# Fitting an antibody to a helix-turn-helix regulator

How can one binder satisfy a surface that mixes greasy helical patches with charges of both signs? Nonpolar side chains need a close fit, while charged groups need partners to replace the water they lose. Our target, a helix-turn-helix transcriptional regulator from Comamonadaceae, poses both problems to an antibody Fv.

Target: MERTFSTSEEPTPEERAASSFRMLEAACREAGHFITGDGRVTDEAVAGLLGIAKDTLANWRAEGKGPRHYRIGIKGGRVTYRLDDLARWIESTRDDGPC

Starting design: VH: QVQLVQSGAEVKKPGSSVKVSCKASGGTLSRSTISWVRQAPGQGLEWMGWIRFRNGKANYAQKFQGRVIITADESSNTAYMELNSLKSEDTAVYYCAKESYTYDEESDVWIEIGLDIWGQGTMVTVSS VL: DIVLTQTPLSLPVSLGDQASISCRSSQSSLLLEVLVGIHWYLQKPGQSPKLLIYKTSNRVSGVPDRFSGSGSGTDFTLKISRVEAEDLGVYFCSQDDLRGPVTFGAGTKLELK

This is the structural model for those sequences.
């Protein structure tokens, strides 16, 4: 069965985010990062994906910027990130650009 | 197959502005991203910015921020790059280029191919 | 911004030689390796650049299989198994970090000895 090849039209932001999520999920599994049943990973995994220090990512959280994060547990619980939120954040950053 | 045709060569004085056009034929740019890349004589490639026709959003390299304006006219299927406050260092060939994509049905992912379709280039010479 | 350093800047060859061009990025991330990768372009004199390889190792349709791309981390390579006359010109690597400007290497001129 020959594959269907799409032409020069770019995917929508939603299609790009879904595609990026699938690629990030596959990369996390290959790297051996644990992914929770609801698609979350640790801040260490996210820092590695973004190519930044874990402390830099923590500073972003304190400043109210960066990908959406979630705290699990009582008082000072572990920080996790959903891979689909990360994918959407990455793709929204691409659309907005530096300026 | 989409083709990009750019406006003709220009000779400009320092301090003036230039506006280069990039018109597509053989297809529409309505869901496309156009980049502008320049090349000074004997030098490498330098990315200036891109524009997405879908929403008119442009993104600029920091070096050109404040001097370059990239716009899109969907009705004429044309992108424009305007560079202001020209200096002799801006003498270069200016290219427009279009990003292309492939879709892998098996994995359901879109893959960026990069700048696949290039205009012929527009020589801009800045001299007194 | 991600800086791409190409080596060598000039690569003299005889036809039929194997050629190898290196592109080193100033930063590494799974994002660069997973989502974007390195693209390779060939520019012949008087012509616009031509895309050869996308996402590190994928040949554009119509590009001969003597061209191969590879790499990971910060180190990327374009190889030509048997150089032909049509392969002469300047090769550029490129990246699109999802968060910053598109950047190009300085180029490698593949030329006859």

Every structure and binding effect here is a computed prediction, not a measurement. H: and L: mark the antibody's heavy and light chains, each numbered sequentially; unprefixed residues belong to the target. Each mutant is made from, and compared with, the baseline: the best design so far.

## Mutant 1

Problem: Would H:V109F, H:W110H and L:L35F make predicted binding worse or better?

Solution: Worse. H:V109 lies against S19, R22 and M23, but phenylalanine keeps only R22. Histidine loses H:W110's packing and backbone hydrogen bond with S19, and L:F35 loses I90. The new rings seem to fit these helices poorly.

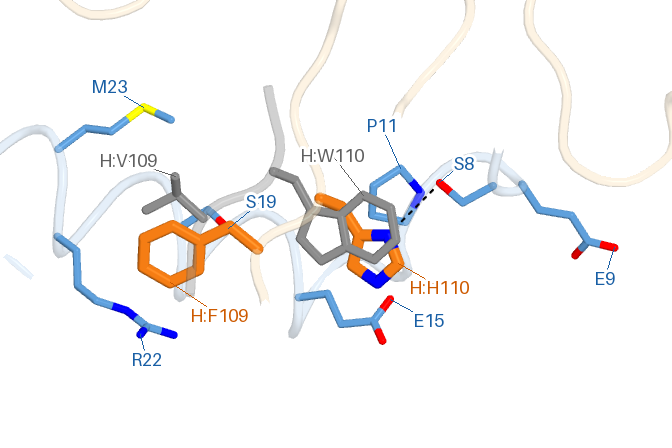
H:W110H and H:V109F near S19, R22 and M23, with old side chains gray, new ones orange and target residues blue. Dashes in these pictures mark polar contacts in a single prediction; only those that persist from model to model count as bonds in the text.

## Mutant 2

Problem: Do H:W50A and L:L98Q strengthen the modelled hold on the target?

Solution: No, it weakens. In CDR-L3, glutamine keeps leucine's contact with R94 but loses nonpolar I90, plausibly a poor partner for an amide. Alanine also removes H:W50's faint contact with R94 and D95.

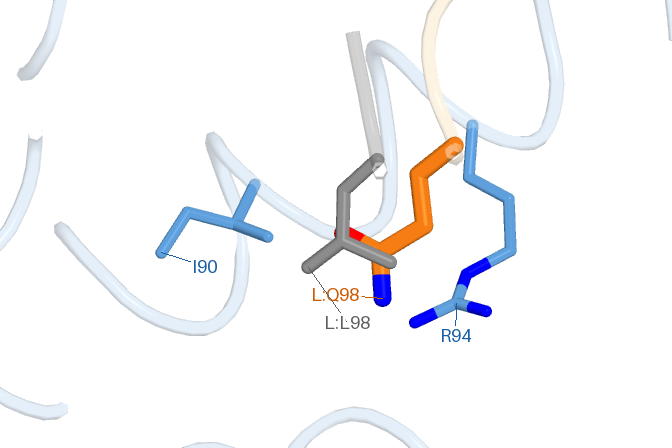
L:L98Q beside I90 and R94.

## Mutant 3

Problem: Do H:R31W and H:S32E reduce predicted affinity?

Solution: No, it stays about the same. Tryptophan trades salt bridges with E9 and E15 for packing against T12 and P13, while H:E32 sits near like-charged E10. The pose shifts and new salt bridges, including H:K98 with E10, may compensate. The baseline stays.

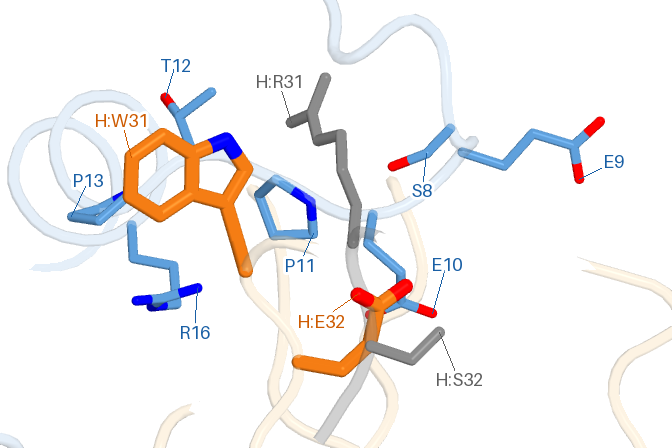
H:R31W and H:S32E near E9, E10, T12 and P13.

## Mutant 4

Problem: Would H:S32H and H:V109Y worsen or improve computed binding?

Solution: They worsen it. Histidine, like serine, only grazes the target. Tyrosine keeps R22 and M23 but loses S19, as phenylalanine did, suggesting that this CDR-H3 position accommodates rings badly.

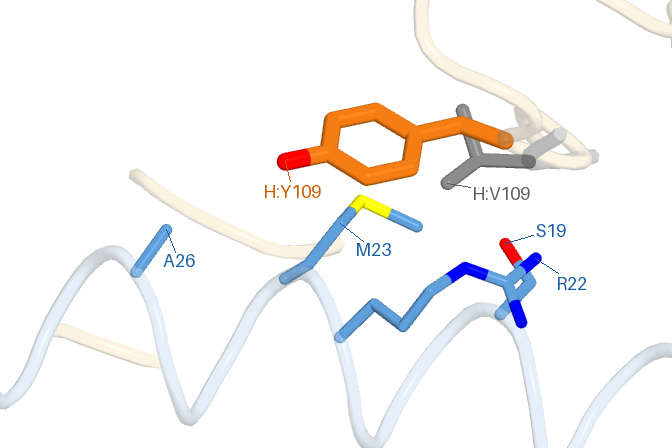
H:V109Y beside S19, R22 and M23.

## Mutant 5

Problem: Are L:L35G and L:R99Y expected to strengthen binding?

Solution: No, it gets weaker. L:L35 nestles among S20, M23, L24 and I90, whereas glycine merely brushes M23. L:Y99 leaves W89 and hydrogen-bonds to the L50 backbone, apparently too little to repay the lost nonpolar packing.

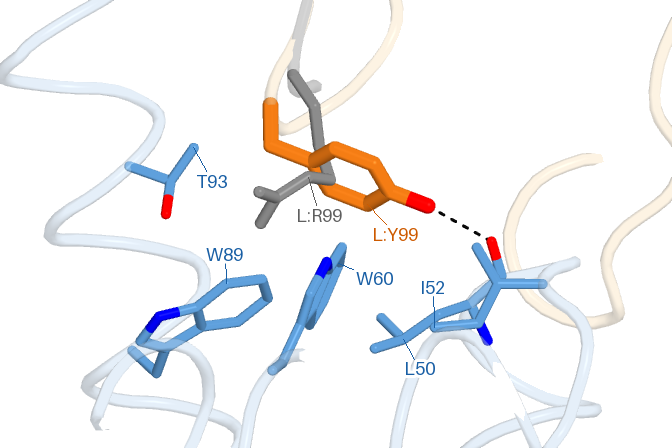
L:R99Y near L50, W89 and T93.

## Mutant 6

Problem: Do H:S32L and L:V34Y lower modelled affinity?

Solution: No, it is roughly unchanged. In CDR-L1, tyrosine keeps A27 and exchanges M23 for E30, perhaps an even trade. H:L32 remains marginal, and H:R31 loses its salt bridge with E9. Neither substitution is kept.

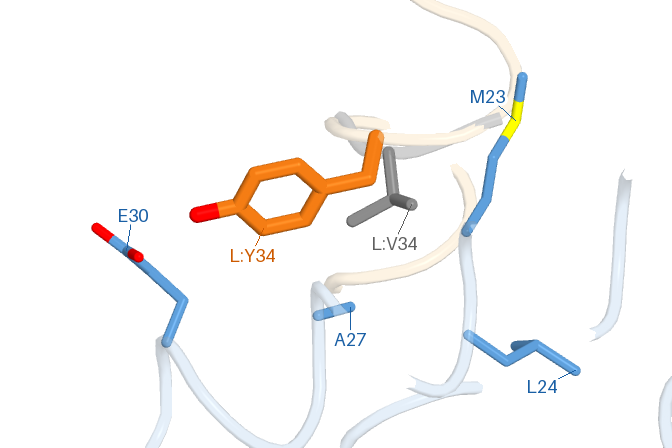
L:V34Y near M23, A27 and E30.

## Mutant 7

Problem: Would H:R54Y, L:V36Y and L:R99K make predicted binding worse or better?

Solution: Better. H:R54 pairs with D95 but sits near positive R16; neutral tyrosine hydrogen-bonds to both and keeps P13. L:Y36 packs against and hydrogen-bonds to R94, which valine hardly reaches. L:K99 keeps T93 but loses W89. Relieved repulsion and added packing may both help. All three enter the baseline.

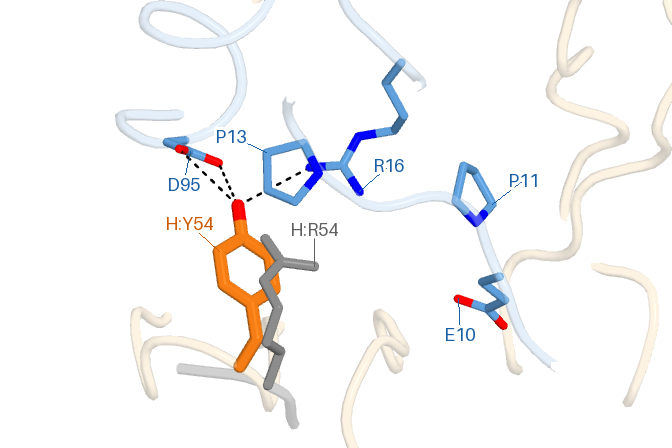
H:R54Y among P13, R16 and D95.

## Mutant 8

Problem: Do L:L35M, L:Y36H and L:R59W tighten the computed grip?

Solution: No, it loosens. Methionine loses L24 and I90, and the shorter histidine gives up tyrosine's hydrogen bond and packing with R94. L:W59 finds no steady partner. The two CDR-L1 losses are the likelier causes.

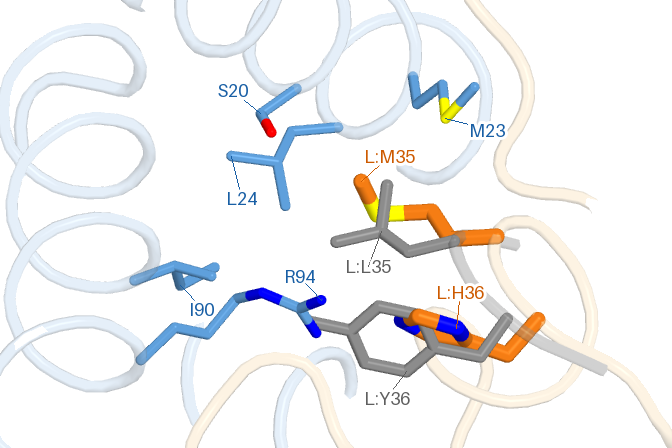
L:L35M and L:Y36H near M23, L24, I90 and R94.

## Mutant 9

Problem: Do H:Y101V, L:L30F and L:S61D reduce predicted affinity?

Solution: Yes, greatly. Valine keeps P11 but loses tyrosine's contact with R16. L:F30 exchanges A27 for A31, and neighboring L:S29 loses its hydrogen bond to the L49 backbone. Position L:61 stays off the interface. Either disturbed patch could be responsible.

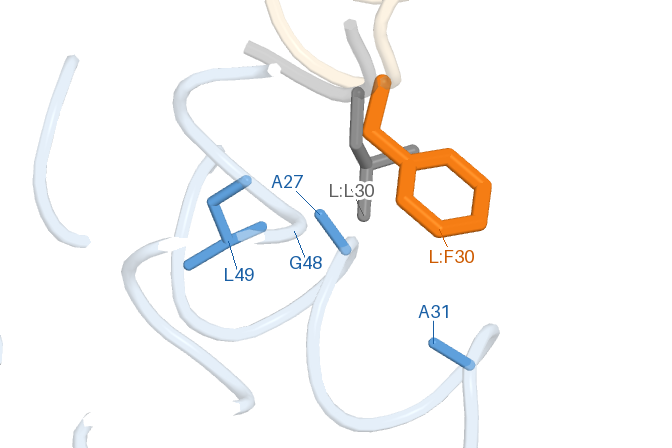
L:L30F near A27, A31 and L49.

## Mutant 10

Problem: Would H:E112Y and L:V60A leave modelled binding worse or better?

Solution: Better. Tyrosine gives up a salt bridge and only skims R94, while position L:60 has no steady contact before or after. L:L31 gains packing with L49, but the contacts do not clearly explain the improvement. Both substitutions join the baseline.

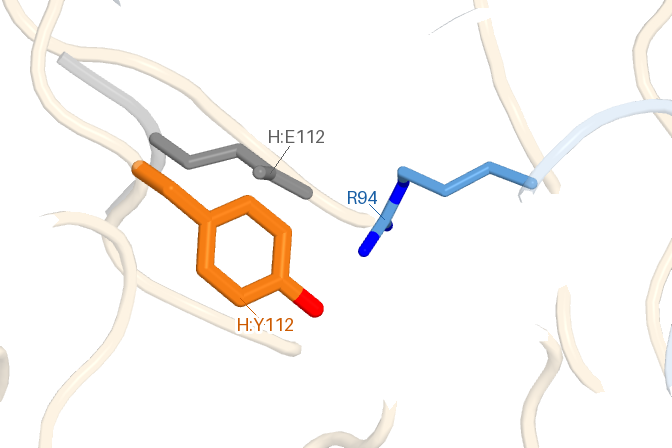
H:E112Y beside R94.

## Mutant 11

Problem: Do H:E99V, L:Y36E and L:K99L strengthen predicted binding?

Solution: No, it becomes far weaker. Valine removes H:E99's salt bridge with R94. L:E36 supplies another but sacrifices the ring's packing. L:L99 keeps T93 while losing G97 and P98. Charge pairing with R94 seems insufficient to offset these losses.

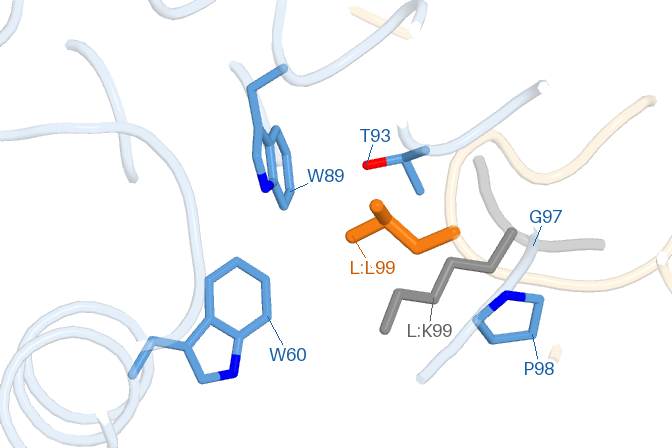
L:K99L near T93, G97 and P98.

## Mutant 12

Problem: Do H:W50E and H:W110H reduce computed affinity?

Solution: Yes, sharply. Glutamate loses tryptophan's packing against R94 and, despite its charge, forms no salt bridge there. H:H110 keeps P11 and the backbone hydrogen bond to S19 but loses E9. Broad aromatic surfaces may matter at either position.

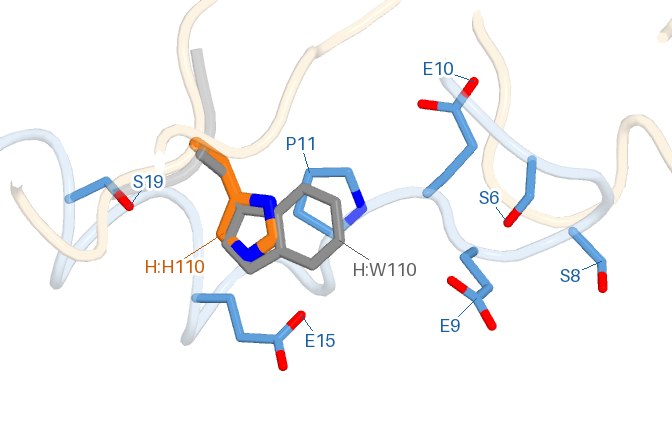
H:W110H near E9, P11 and S19.

## Mutant 13

Problem: Would H:Y54R and H:N55S worsen or improve expected binding?

Solution: Neither, to any clear degree. These CDR-H2 positions lose their contacts with P13, R16 and D95, while H:W47 gains P98. The contacts explain this tolerance poorly, and it cautions against crediting H:Y54 alone for mutant 7. The baseline stands.

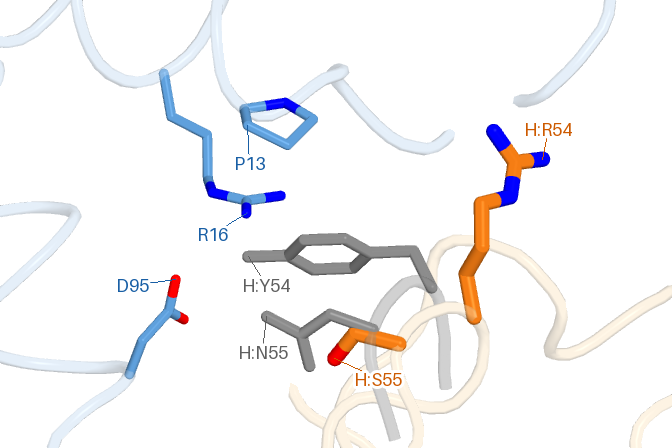
H:Y54R and H:N55S near P13, R16 and D95.

## Mutant 14

Problem: Do H:R52K and L:P101R strengthen the predicted hold?

Solution: Yes, they do. H:R52 pairs with E91 and D95 but crowds positive R16 and R94. Lysine keeps D95 and loses E91, yet avoids both arginines, plausibly easing repulsion. L:R101 just brushes P98, where proline had no steady contact. Both are carried forward.

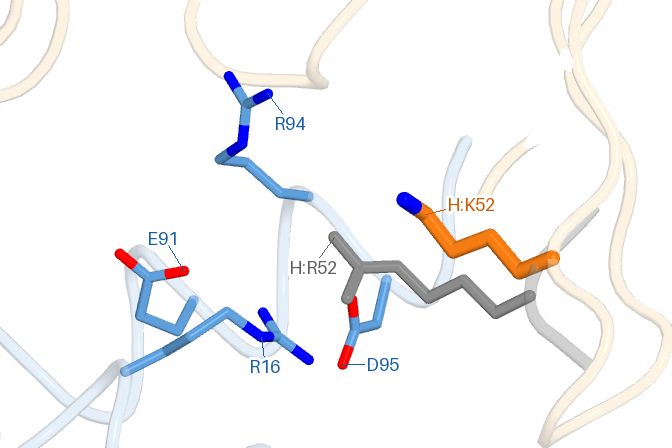
H:R52K among R16, E91, R94 and D95.

## Mutant 15

Problem: Do H:D108Y, H:V109Q and L:D96W lower modelled affinity?

Solution: Yes, they lower it. Replacing the aspartates removes salt bridges from H:D108 to R22 and from L:D96 to R94, although tryptophan packs against R94. H:Q109 retains valine's partners, so lost charge pairing is a likelier cause. L:L35 also loses I90.

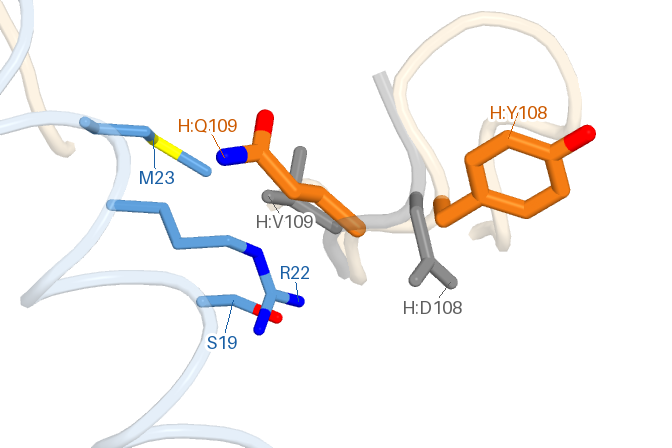
H:V109Q and H:D108Y beside S19, R22 and M23.

## What this target wants

Mutant 14 is the best design, with far better predicted binding than the start and a confidently modelled interface. It carries H:R52K, H:R54Y, H:E112Y, L:V36Y, L:V60A, L:R99K and L:P101R.

Final design: VH: QVQLVQSGAEVKKPGSSVKVSCKASGGTLSRSTISWVRQAPGQGLEWMGWIKFYNGKANYAQKFQGRVIITADESSNTAYMELNSLKSEDTAVYYCAKESYTYDEESDVWIYIGLDIWGQGTMVTVSS VL: DIVLTQTPLSLPVSLGDQASISCRSSQSSLLLEVLYGIHWYLQKPGQSPKLLIYKTSNRASGVPDRFSGSGSGTDFTLKISRVEAEDLGVYFCSQDDLKGRVTFGAGTKLELK

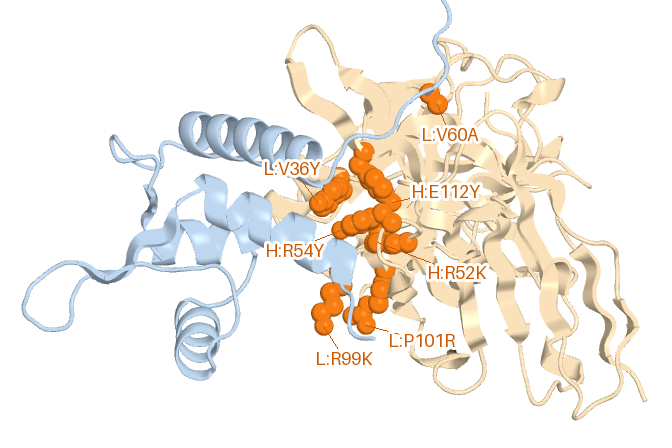
The final complex, with the target pale blue, the binder pale orange and side chains that differ from the start as orange spheres.

Because substitutions come in groups, each preference is an inference. The predictions favor aliphatic side chains against the helices: leucines at L:30, L:31 and L:35 covering M23, L24, L49, L50 and I90, leucine at L:98 beside W89, and valine at H:109. They favor large aromatics at H:101 and H:110 around P11, and tyrosine at L:36 against I90 and R94.

Around this core, the models favor matched charges: H:K98 with E10, H:K52 with D95, H:K57 with D96, H:D108 with R22 and L:D96 with R94. Positions H:31, H:32, H:54, H:55 and L:34 appear more tolerant.

The predictions argue against rings at H:109, replacing L:L35, shrinking the interface aromatics and crowding R16 or R94 with positive charge. They also suggest that a new salt bridge is no sure substitute for good packing.